# Reading a Binder Interface, One Mutant at a Time

The target is a putative thioesterase family domain protein from Micrococcales.

Target sequence: MDRFPEACVERTVEWVDTDASGHQHNSAILRWVEAAEAELFRSLELPDYFPSAPRVQQVINYQAKLWFGQRITATVRIQALGRTSLTMAFQVTSDAGEVAAHGTVTTVHVPNGSTTARPWPEHFVKAVQGS

Starting binder sequence: GDYDLRIEIFFLFDDDGNAYVLFIVRFDGKTYEAEVPLVPDDGDYYDVDYTSIDFDGDNSVTLEASFDADGNPVVTVYADFQ

Predicted starting complex, target first:
Amino acid sequence: MDRFPEACVERTVEWVDTDASGHQHNSAILRWVEAAEAELFRSLELPDYFPSAPRVQQVINYQAKLWFGQRITATVRIQALGRTSLTMAFQVTSDAGEVAAHGTVTTVHVPNGSTTARPWPEHFVKAVQGS
Amino acid sequence: GDYDLRIEIFFLFDDDGNAYVLFIVRFDGKTYEAEVPLVPDDGDYYDVDYTSIDFDGDNSVTLEASFDADGNPVVTVYADFQ
Repeated sequence: MDRFPEACVERTVEWVDTDASGHQHNSAILRWVEAAEAELFRSLELPDYFPSAPRVQQVINYQAKLWFGQRITATVRIQALGRTSLTMAFQVTSDAGEVAAHGTVTTVHVPNGSTTARPWPEHFVKAVQGS
Repeated sequence: GDYDLRIEIFFLFDDDGNAYVLFIVRFDGKTYEAEVPLVPDDGDYYDVDYTSIDFDGDNSVTLEASFDADGNPVVTVYADFQ
């Protein structure tokens, strides 16, 4: 069974990722997810994705705090490809295996100069569904 | 896990064509809604719109929305849970 494409990145919770009281910034989670997303589309050789695929929805379920110095893995996988939309699932886990956050990101294809969503081009569909 | 916070984030336009973000936040069985405008950058990178939701006790979340330097919308979530 072929799976939809996925990618991951590894990061360490840095001082800049925490607030002044030492609690983690949940904004780091979204940055790590975006980095994994960038790696995914780099690996698919789809450089036009980000400028042509604005987000329309994100869902984030936060389950555990992350602390300075922890190692994390952020994973993004394509969950569904629609005619004009794309849904990706993400997960951020610590090196102890605990899920800190998970959720989805949904984008629509709005190529430069368009005011409405348009079908994904054939090469995009082919890359996402496997060549 | 340590807590159970769910945030749904919708990137929308109002009737005048102004961009904003709708947050639907669920915590401890309660649902909250907040809207934050996405203000176009006019050269002041410190000008970030935000709102805060105070939950019962000493728990809260601050929700920020802005455009980055490339014109992409970014959302920042600060959770202060004890």

Every structure and outcome here is computed, not measured: binding is judged from predicted complexes and how well their interfaces score, so whether any design really binds is unknown.

## 1. L5I/F11Y

Problem: The starting design is the first current lead. Both mutations fall in the binder's strand 1. L5 pairs backbone to backbone with the target's Y62 and rests on its side chain. F11 pairs the same way with the target's V56 and covers R55, V56 and Q58. Does L5I/F11Y make this a weaker predicted binder of the target?

Solution: Yes, weaker, so the current lead stays. I5 keeps the backbone pairing but no longer rests on the target's Y62. Y11 keeps its pairing, lies against R55, V56 and Q57, and adds an H-bond to Q58. The lost contact at Y62 is a likely cost, though the two mutations are not separated here.

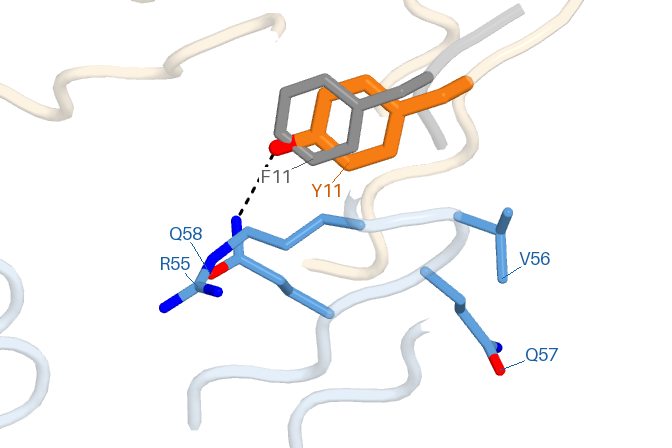
Close-up of F11Y, with the old side chain in gray, the new one in orange and the target's R55, V56, Q57 and Q58 in blue. These views use one predicted model apiece and draw its polar contacts as dashes; the text follows the consensus of the predictions, so the two can differ.

## 2. V75I/V77L

Problem: Both residues sit in the binder's strand 6. V75 only grazes the target's L30. V77 makes backbone H-bonds with the target's N26 and S27 and lies against N26 and Y62. Say whether V75I/V77L raises predicted binding.

Solution: It doesn't; it lowers it by a wide margin, and the current lead stays. I75 still just grazes L30. L77 now leans on L30 and loses all its earlier contacts, backbone H-bonds included. The binder's D2 also loses its H-bond to the backbone of K65. The likeliest reason is the lost backbone pairing, perhaps because the larger side chains fit poorly.

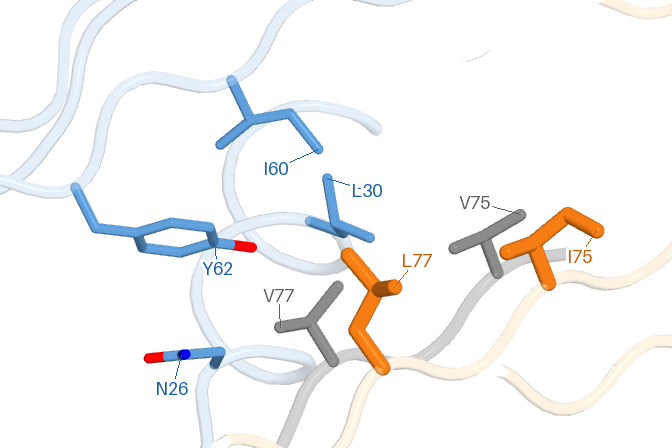
Close-up of V75I and V77L beside the target's N26, L30, I60 and Y62.

## 3. D2Y/L5V

Problem: D2, in the binder's first loop, pairs through its backbone with the target's Q63, touches A64, and H-bonds to the backbone of K65. It also sits near E98, which carries the same charge. L5 pairs with Y62 and rests on it. If D2Y/L5V were made, would predicted binding to the target suffer?

Solution: Yes, it would suffer, and the current lead is kept. Y2 has only slight contact with Q63 and A64, while V5 keeps its backbone pairing but not its side-chain contact with Y62. Losing the acid removes the repulsion from E98, but also D2's H-bonds, which probably matter more.

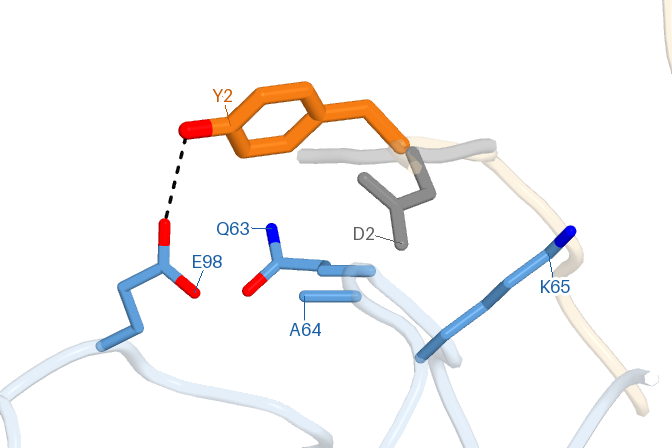
Close-up of D2Y near the target's Q63, A64, K65 and E98.

## 4. R6M/F11I

Problem: In the current lead's strand 1, R6 H-bonds to the target's N61 and lies along it. F11 pairs with V56 and covers R55, V56 and Q58. Does R6M/F11I make this a weaker predicted binder?

Solution: Yes, weaker; the mutant is dropped. M6 touches the target's V59 and N61 but has no H-bond. I11 keeps the pairing with V56 yet reaches only V56 with its side chain. Isoleucine is smaller than phenylalanine and not aromatic, which may explain the lost cover over R55 and Q58. Either mutation could be responsible.

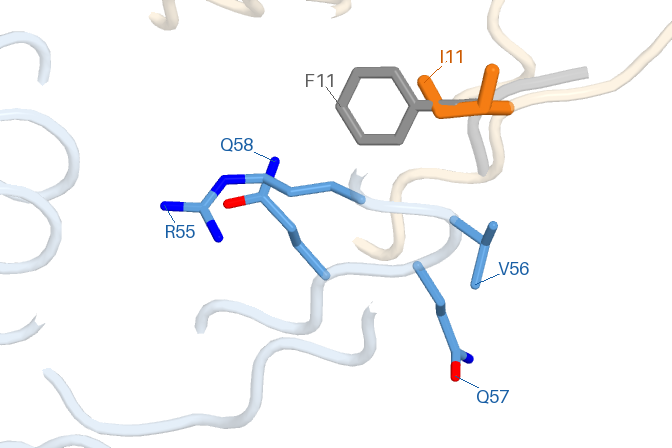
Close-up of F11I against the target's R55, V56, Q57 and Q58.

## 5. L5Q/F81L

Problem: L5 pairs with the target's Y62 and rests on it. F81, in the binder's closing loop, just brushes the target's K65. Say whether L5Q/F81L raises predicted binding.

Solution: It doesn't; it lowers it greatly, and the current lead stands. The model cannot place either new residue dependably, so there are no contacts to interpret. One plausible reason is that glutamine puts a polar side chain where leucine had lain against an aromatic ring.

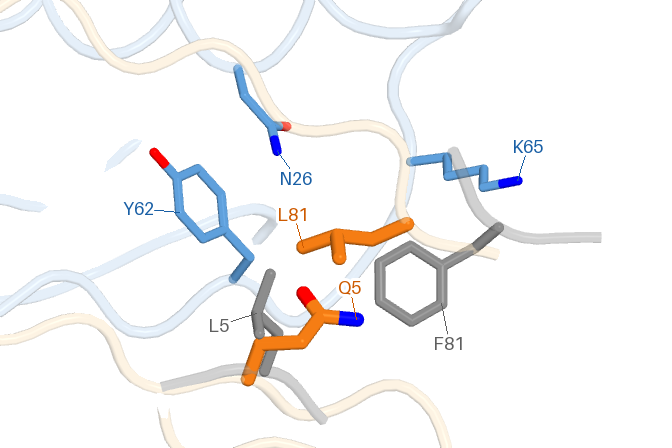
Close-up of L5Q and F81L, with the target's N26, Y62 and K65.

## 6. E8L/F81L

Problem: E8, in strand 1 of the binder, lies against the target's V59. F81 brushes K65. If E8L/F81L were made, would predicted binding suffer?

Solution: Yes, it would suffer, so the current lead is unchanged. L8 still covers V59, and the backbone of L81 gains an H-bond to K65. Elsewhere, the binder's D2 loses its contact with A64 and its H-bond to the backbone of K65, and moves away from E98. The losses at D2 may outweigh the gain, but the contacts at position 8 itself explain nothing.

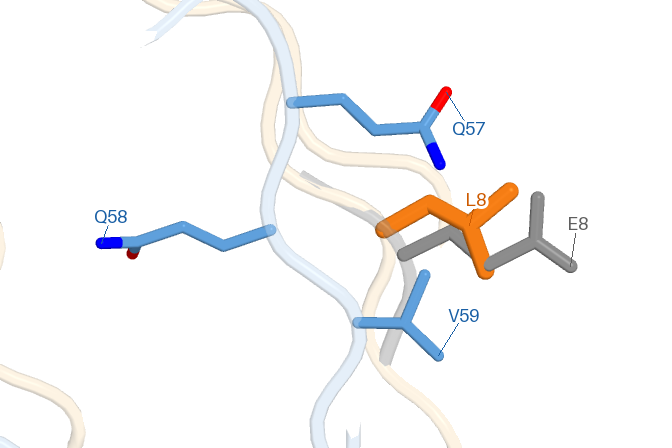
Close-up of E8L beside the target's Q57, Q58 and V59.

## 7. R6Q/F11I

Problem: R6 H-bonds to the target's N61 and lies along it; F11 pairs with V56 and covers R55, V56 and Q58. Here a polar residue replaces R6. Does R6Q/F11I make this a weaker predicted binder?

Solution: Yes, weaker, and the current lead stays. Q6 keeps the H-bond to N61 and also touches V59, while the binder's E8 gains an H-bond to Q57. I11 keeps only its backbone pairing with V56. With position 6 still well engaged, the smaller side chain at 11 is a reasonable suspect, though not a proven one.

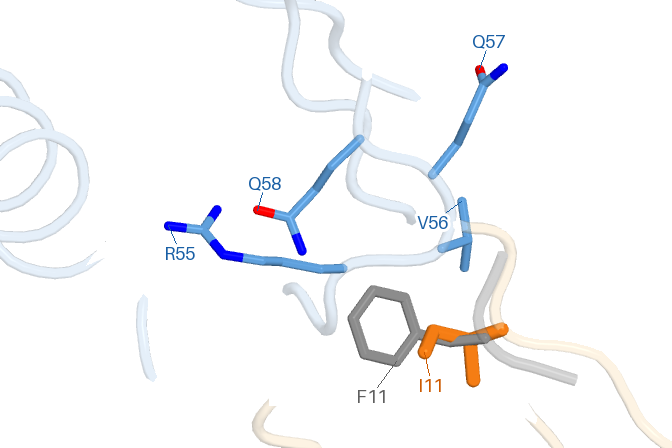
Close-up of F11I and the target's R55, V56, Q57 and Q58.

## 8. V77I/F81W

Problem: V77, in strand 6, makes backbone H-bonds with the target's N26 and S27 and touches N26 and Y62. F81 brushes K65. Say whether V77I/F81W raises predicted binding.

Solution: It doesn't; it lowers it, and the current lead is kept. W81 does settle against K65. But I77 keeps only the S27 pairing and the contact with N26, losing Y62, and the binder's I9 loses its contact with I60. The extra bulk at 77 may disturb a close fit, at a cost that W81 doesn't repay.

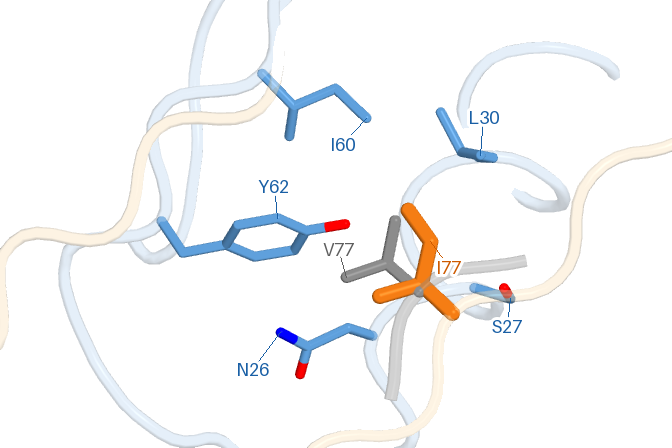
Close-up of V77I among the target's N26, S27, L30, I60 and Y62.

## 9. L5Q/I9L

Problem: Both residues are in strand 1 of the binder. L5 pairs with Y62 and rests on it. I9 pairs with the target's Q58 and touches Q58 and I60. If L5Q/I9L were made, would predicted binding suffer?

Solution: Yes, badly, and the current lead stays. Neither new residue has a placement that can be trusted, so the contacts offer no explanation. The polar glutamine at 5 is again a plausible cause, but I9L is not tested apart from it.

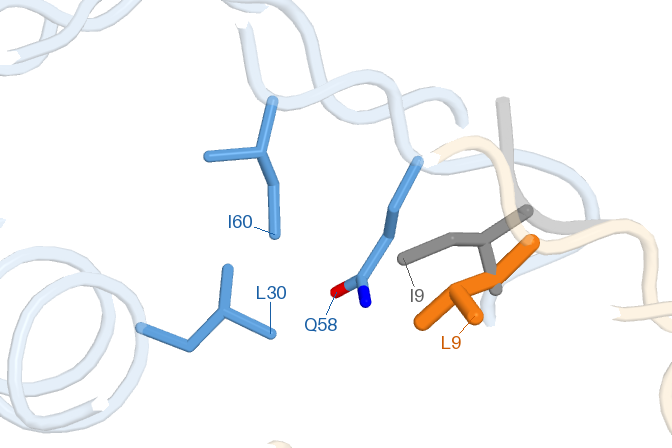
Close-up of I9L with the target's L30, Q58 and I60.

## 10. R6I/A79W

Problem: R6 H-bonds to the target's N61 and lies along it. A79, in strand 6, only grazes the target's N26. Does R6I/A79W make this a weaker predicted binder?

Solution: Yes, much weaker; the current lead stands. I6 still touches N61 but cannot H-bond through its side chain. W79 reaches the target's Y62. Meanwhile the binder's D2 loses A64 and its H-bond to the backbone of K65, and V77 loses N26. Tryptophan's size may push neighbors out of place, though R6I could contribute too.

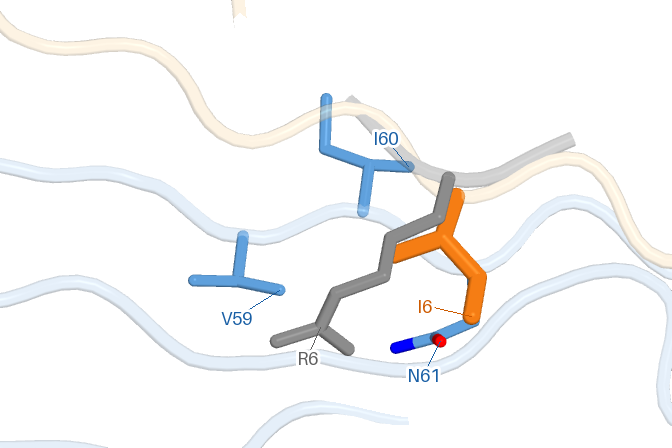
Close-up of R6I beside the target's V59, I60 and N61.

## 11. D2I/Y78Q

Problem: D2 pairs with the target's Q63, touches A64, H-bonds to the backbone of K65 and sits near E98. Y78, in strand 6, lies against the target's H25. Say whether D2I/Y78Q raises predicted binding.

Solution: It doesn't; it lowers it, and the mutant is set aside. I2 only skims Q63, and Q78 has no lasting contact with the target. Isoleucine cannot replace the acid's side-chain H-bond, and glutamine lacks tyrosine's ring, so both ends plausibly lose hold.

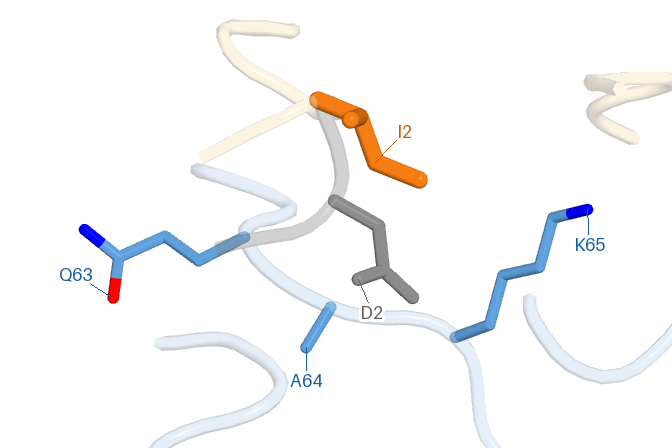
Close-up of D2I near the target's Q63, A64 and K65.

## 12. D4N/A79L

Problem: D4, in the binder's first loop, only grazes the target's Y62. A79, in strand 6, only grazes N26. If D4N/A79L were made, would predicted binding suffer?

Solution: No, it would actually improve. D4N/A79L becomes the current lead, and both mutations are carried forward. L79 now lies against the target's Y62, while N4 grazes it as D4 did. The binder's D2 moves onto K65 and away from E98, and Y3 adds contact with Q63. Leucine's larger nonpolar surface probably helps at Y62, but D4N also removes a charge, and the two are not separated.

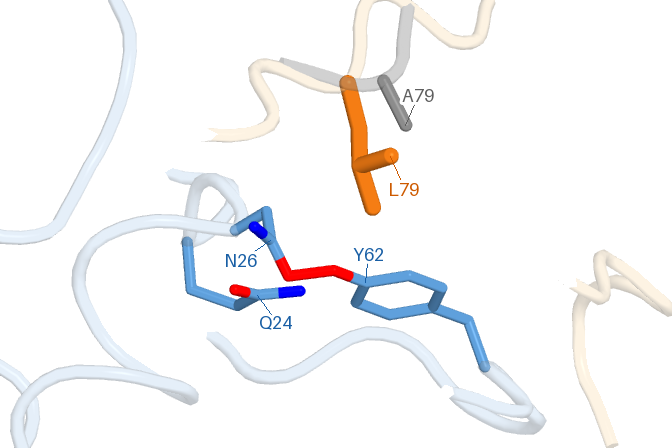
Close-up of A79L with the target's Q24, N26 and Y62.

## 13. F11L/V77L

Problem: In this new lead, F11 still pairs with V56 and covers R55, V56 and Q58. V77 now has just a backbone pairing with S27. Does F11L/V77L make this a weaker predicted binder?

Solution: Yes, weaker, so D4N/A79L remains the current lead. L11 keeps the pairing but touches only V56. L77 gains Y62 and loses the S27 pairing. The binder's D80 gains contact with H23, and Y3 loses Q63. As with isoleucine, a smaller, non-aromatic residue at 11 covers less of the target, a likely part of the cost.

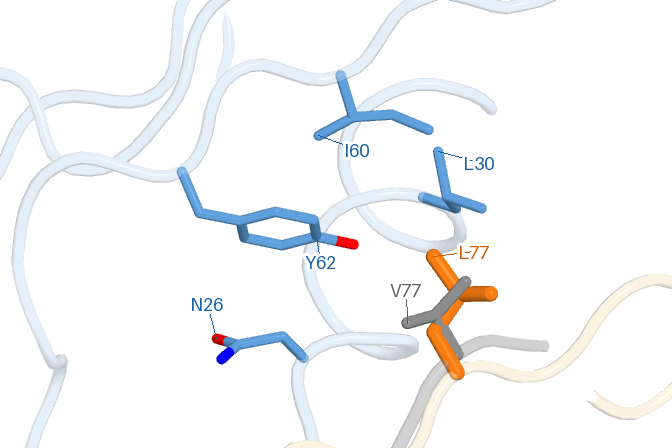
Close-up of V77L among the target's N26, L30, I60 and Y62.

## 14. Y3N/I9V

Problem: Y3, in the binder's first loop, lies across the target's Y62, Q63, A64 and K65 and pairs with Q63. I9 pairs with Q58 and touches it. Say whether Y3N/I9V raises predicted binding.

Solution: It doesn't; it lowers it, and the current lead stays. N3 merely grazes Y62, whereas V9 keeps both of I9's contacts. The binder's D2 loses its Q63 pairing and K65 contact, while Y78 gains S27. The small asparagine cannot cover what the tyrosine did, which probably accounts for much of the drop.

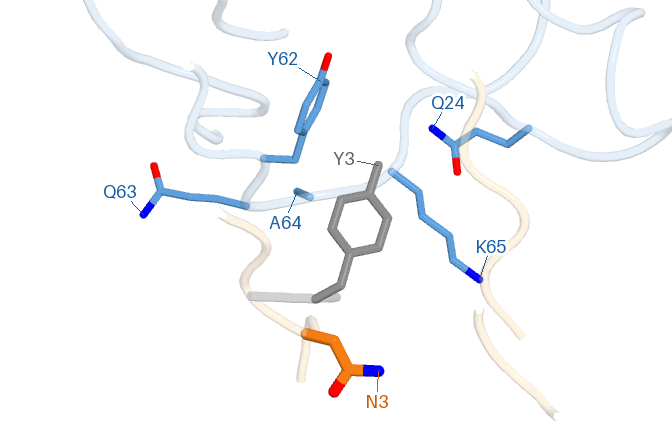
Close-up of Y3N with the target's Q24, Y62, Q63, A64 and K65.

## 15. N4G/L79H

Problem: Both mutations revisit positions changed in the current lead. N4 grazes the target's Y62; L79 lies against it. If N4G/L79H were made, would predicted binding suffer?

Solution: Yes, severely, and the current lead is kept. H79 gains an H-bond to H25, contact with H25, and a backbone H-bond to Q24, but leaves Y62. G4 grazes Y62 as before, and the binder's Y3 loses its pairing with Q63. Losing leucine's nonpolar contact with Y62 may outweigh the new polar ones.

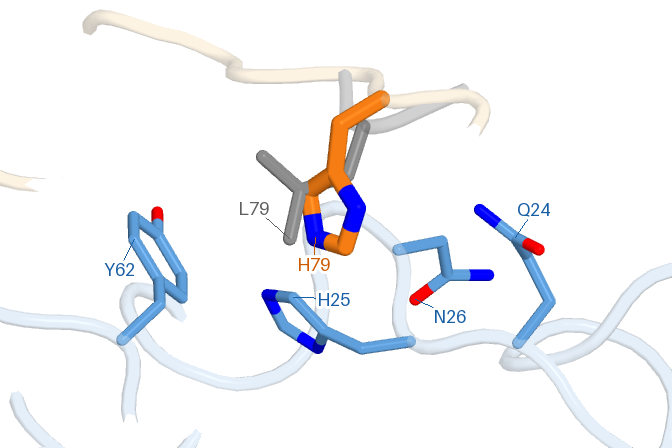
Close-up of L79H with the target's Q24, H25, N26 and Y62.

## 16. E8N/F10L

Problem: These strand 1 neighbors touch the target's V59 (E8) and Q57 (F10). Does E8N/F10L make this a weaker predicted binder?

Solution: No, predicted binding is about unchanged, and the current lead is retained. N8 keeps V59 and adds an H-bond to Q57; L10 still covers Q57. The binder's R6 gains V59 and Y78 gains S27, while V77 loses its S27 pairing. Gains and losses may roughly cancel.

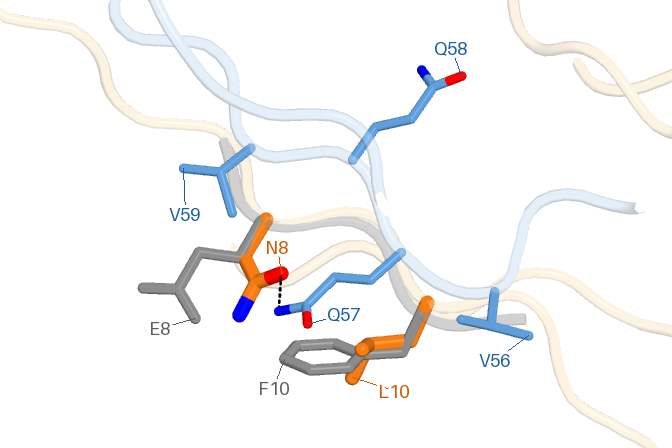
Close-up of E8N and F10L with the target's V56, Q57, Q58 and V59.

## 17. N4L/I9K

Problem: N4 grazes the target's Y62. I9 pairs with Q58 and touches it. Say whether N4L/I9K raises predicted binding.

Solution: It doesn't; it lowers it sharply, and the current lead stays. L4 gains a backbone pairing with Y62 and contact with Q63, and K9 keeps both of I9's contacts. But the binder's D2 loses Q63 and K65, and Y3 trades Y62 for N61. Lysine's charge may be unwelcome where a nonpolar residue sat, though its own contacts don't show why.

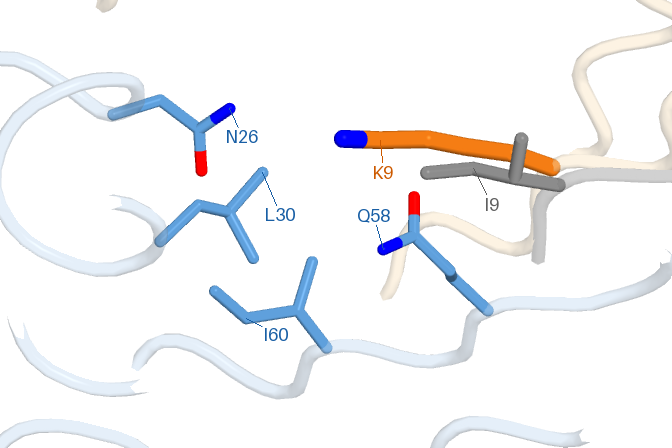
Close-up of I9K with the target's N26, L30, Q58 and I60.

## 18. L5Y/I7V

Problem: L5 pairs with the target's Y62, I7 pairs with I60, and both side chains rest on Y62. If L5Y/I7V were made, would predicted binding suffer?

Solution: Yes, heavily, and the current lead is unchanged. Y5 and V7 keep every one of those contacts; only the binder's D2 loses its Q63 pairing and K65 contact. That hardly explains so large a drop. Tyrosine's greater bulk may strain the fit, but this is a guess.

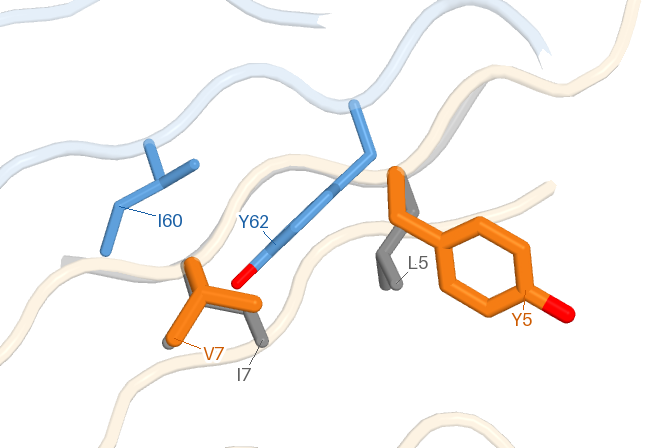
Close-up of L5Y and I7V with the target's I60 and Y62.

## 19. F11Y/D70Y

Problem: F11 pairs with V56 and covers R55, V56 and Q58. D70, in a binder loop, has no lasting contact with the target. Does F11Y/D70Y make this a weaker predicted binder?

Solution: No, a stronger one, and both mutations join the current lead. Y11 keeps all of F11's contacts and adds an H-bond to Q58. Y70 lies against the target's F50 and P51. Nearby, the binder's P73 gains a backbone H-bond to R55 and V74 touches R55, though D80 now sits near the like-charged D19. New aromatic contact at F50 and P51 is a likely benefit, but the shares of the two mutations are unknown.

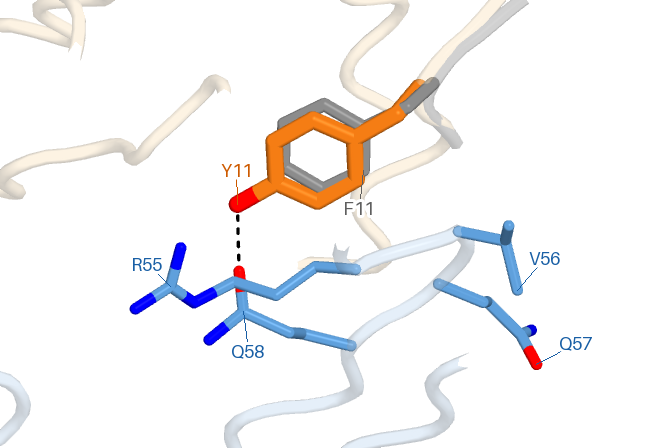
Close-up of F11Y with the target's R55, V56, Q57 and Q58.

## The best design

The overall best carries D4N, A79L, F11Y and D70Y, and is predicted to bind far better than the start.

Final binder sequence: GDYNLRIEIFYLFDDDGNAYVLFIVRFDGKTYEAEVPLVPDDGDYYDVDYTSIDFDGDNSVTLEASFDAYGNPVVTVYLDFQ

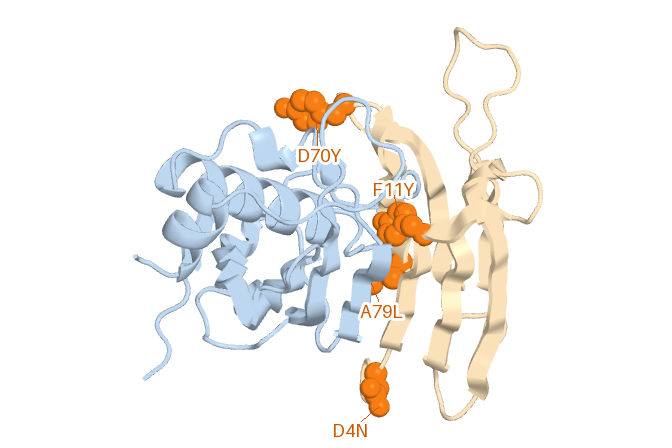
The whole final complex, target in pale blue and binder in pale orange, with the side chains that differ from the start as orange spheres.

## What this target wants from a binder

The predictions favor a binder whose strand 1 pairs with the target's strand from V56 to Y62. Position 5 favors leucine: isoleucine, valine, glutamine and tyrosine all appear in weaker mutants, always with a partner mutation. Position 11 favors a large aromatic residue, as isoleucine and leucine cover less. Tyrosine there appears in one weaker and one stronger mutant, so its own effect is open. Keep R6 for N61, and I7 and I9 as they are, since no tested replacement helps. Positions 8 and 10 seem more tolerant, at least of asparagine and leucine together.

In strand 6, keep valine at 77. At 79, leucine against the target's Y62 looks best; the mutants with tryptophan or histidine there fall far. Y3 deserves its place across Y62, A64 and K65. D2 is less certain: replacing it accompanies losses, yet the final design shows no notable contact for it. A tyrosine at 70 extends the interface to F50 and P51.

Avoid polar or charged replacements at the nonpolar strand 1 positions, and avoid added bulk where the fit is already close. D80 near the target's D19 remains a possible weak spot, and no mutant here tests it.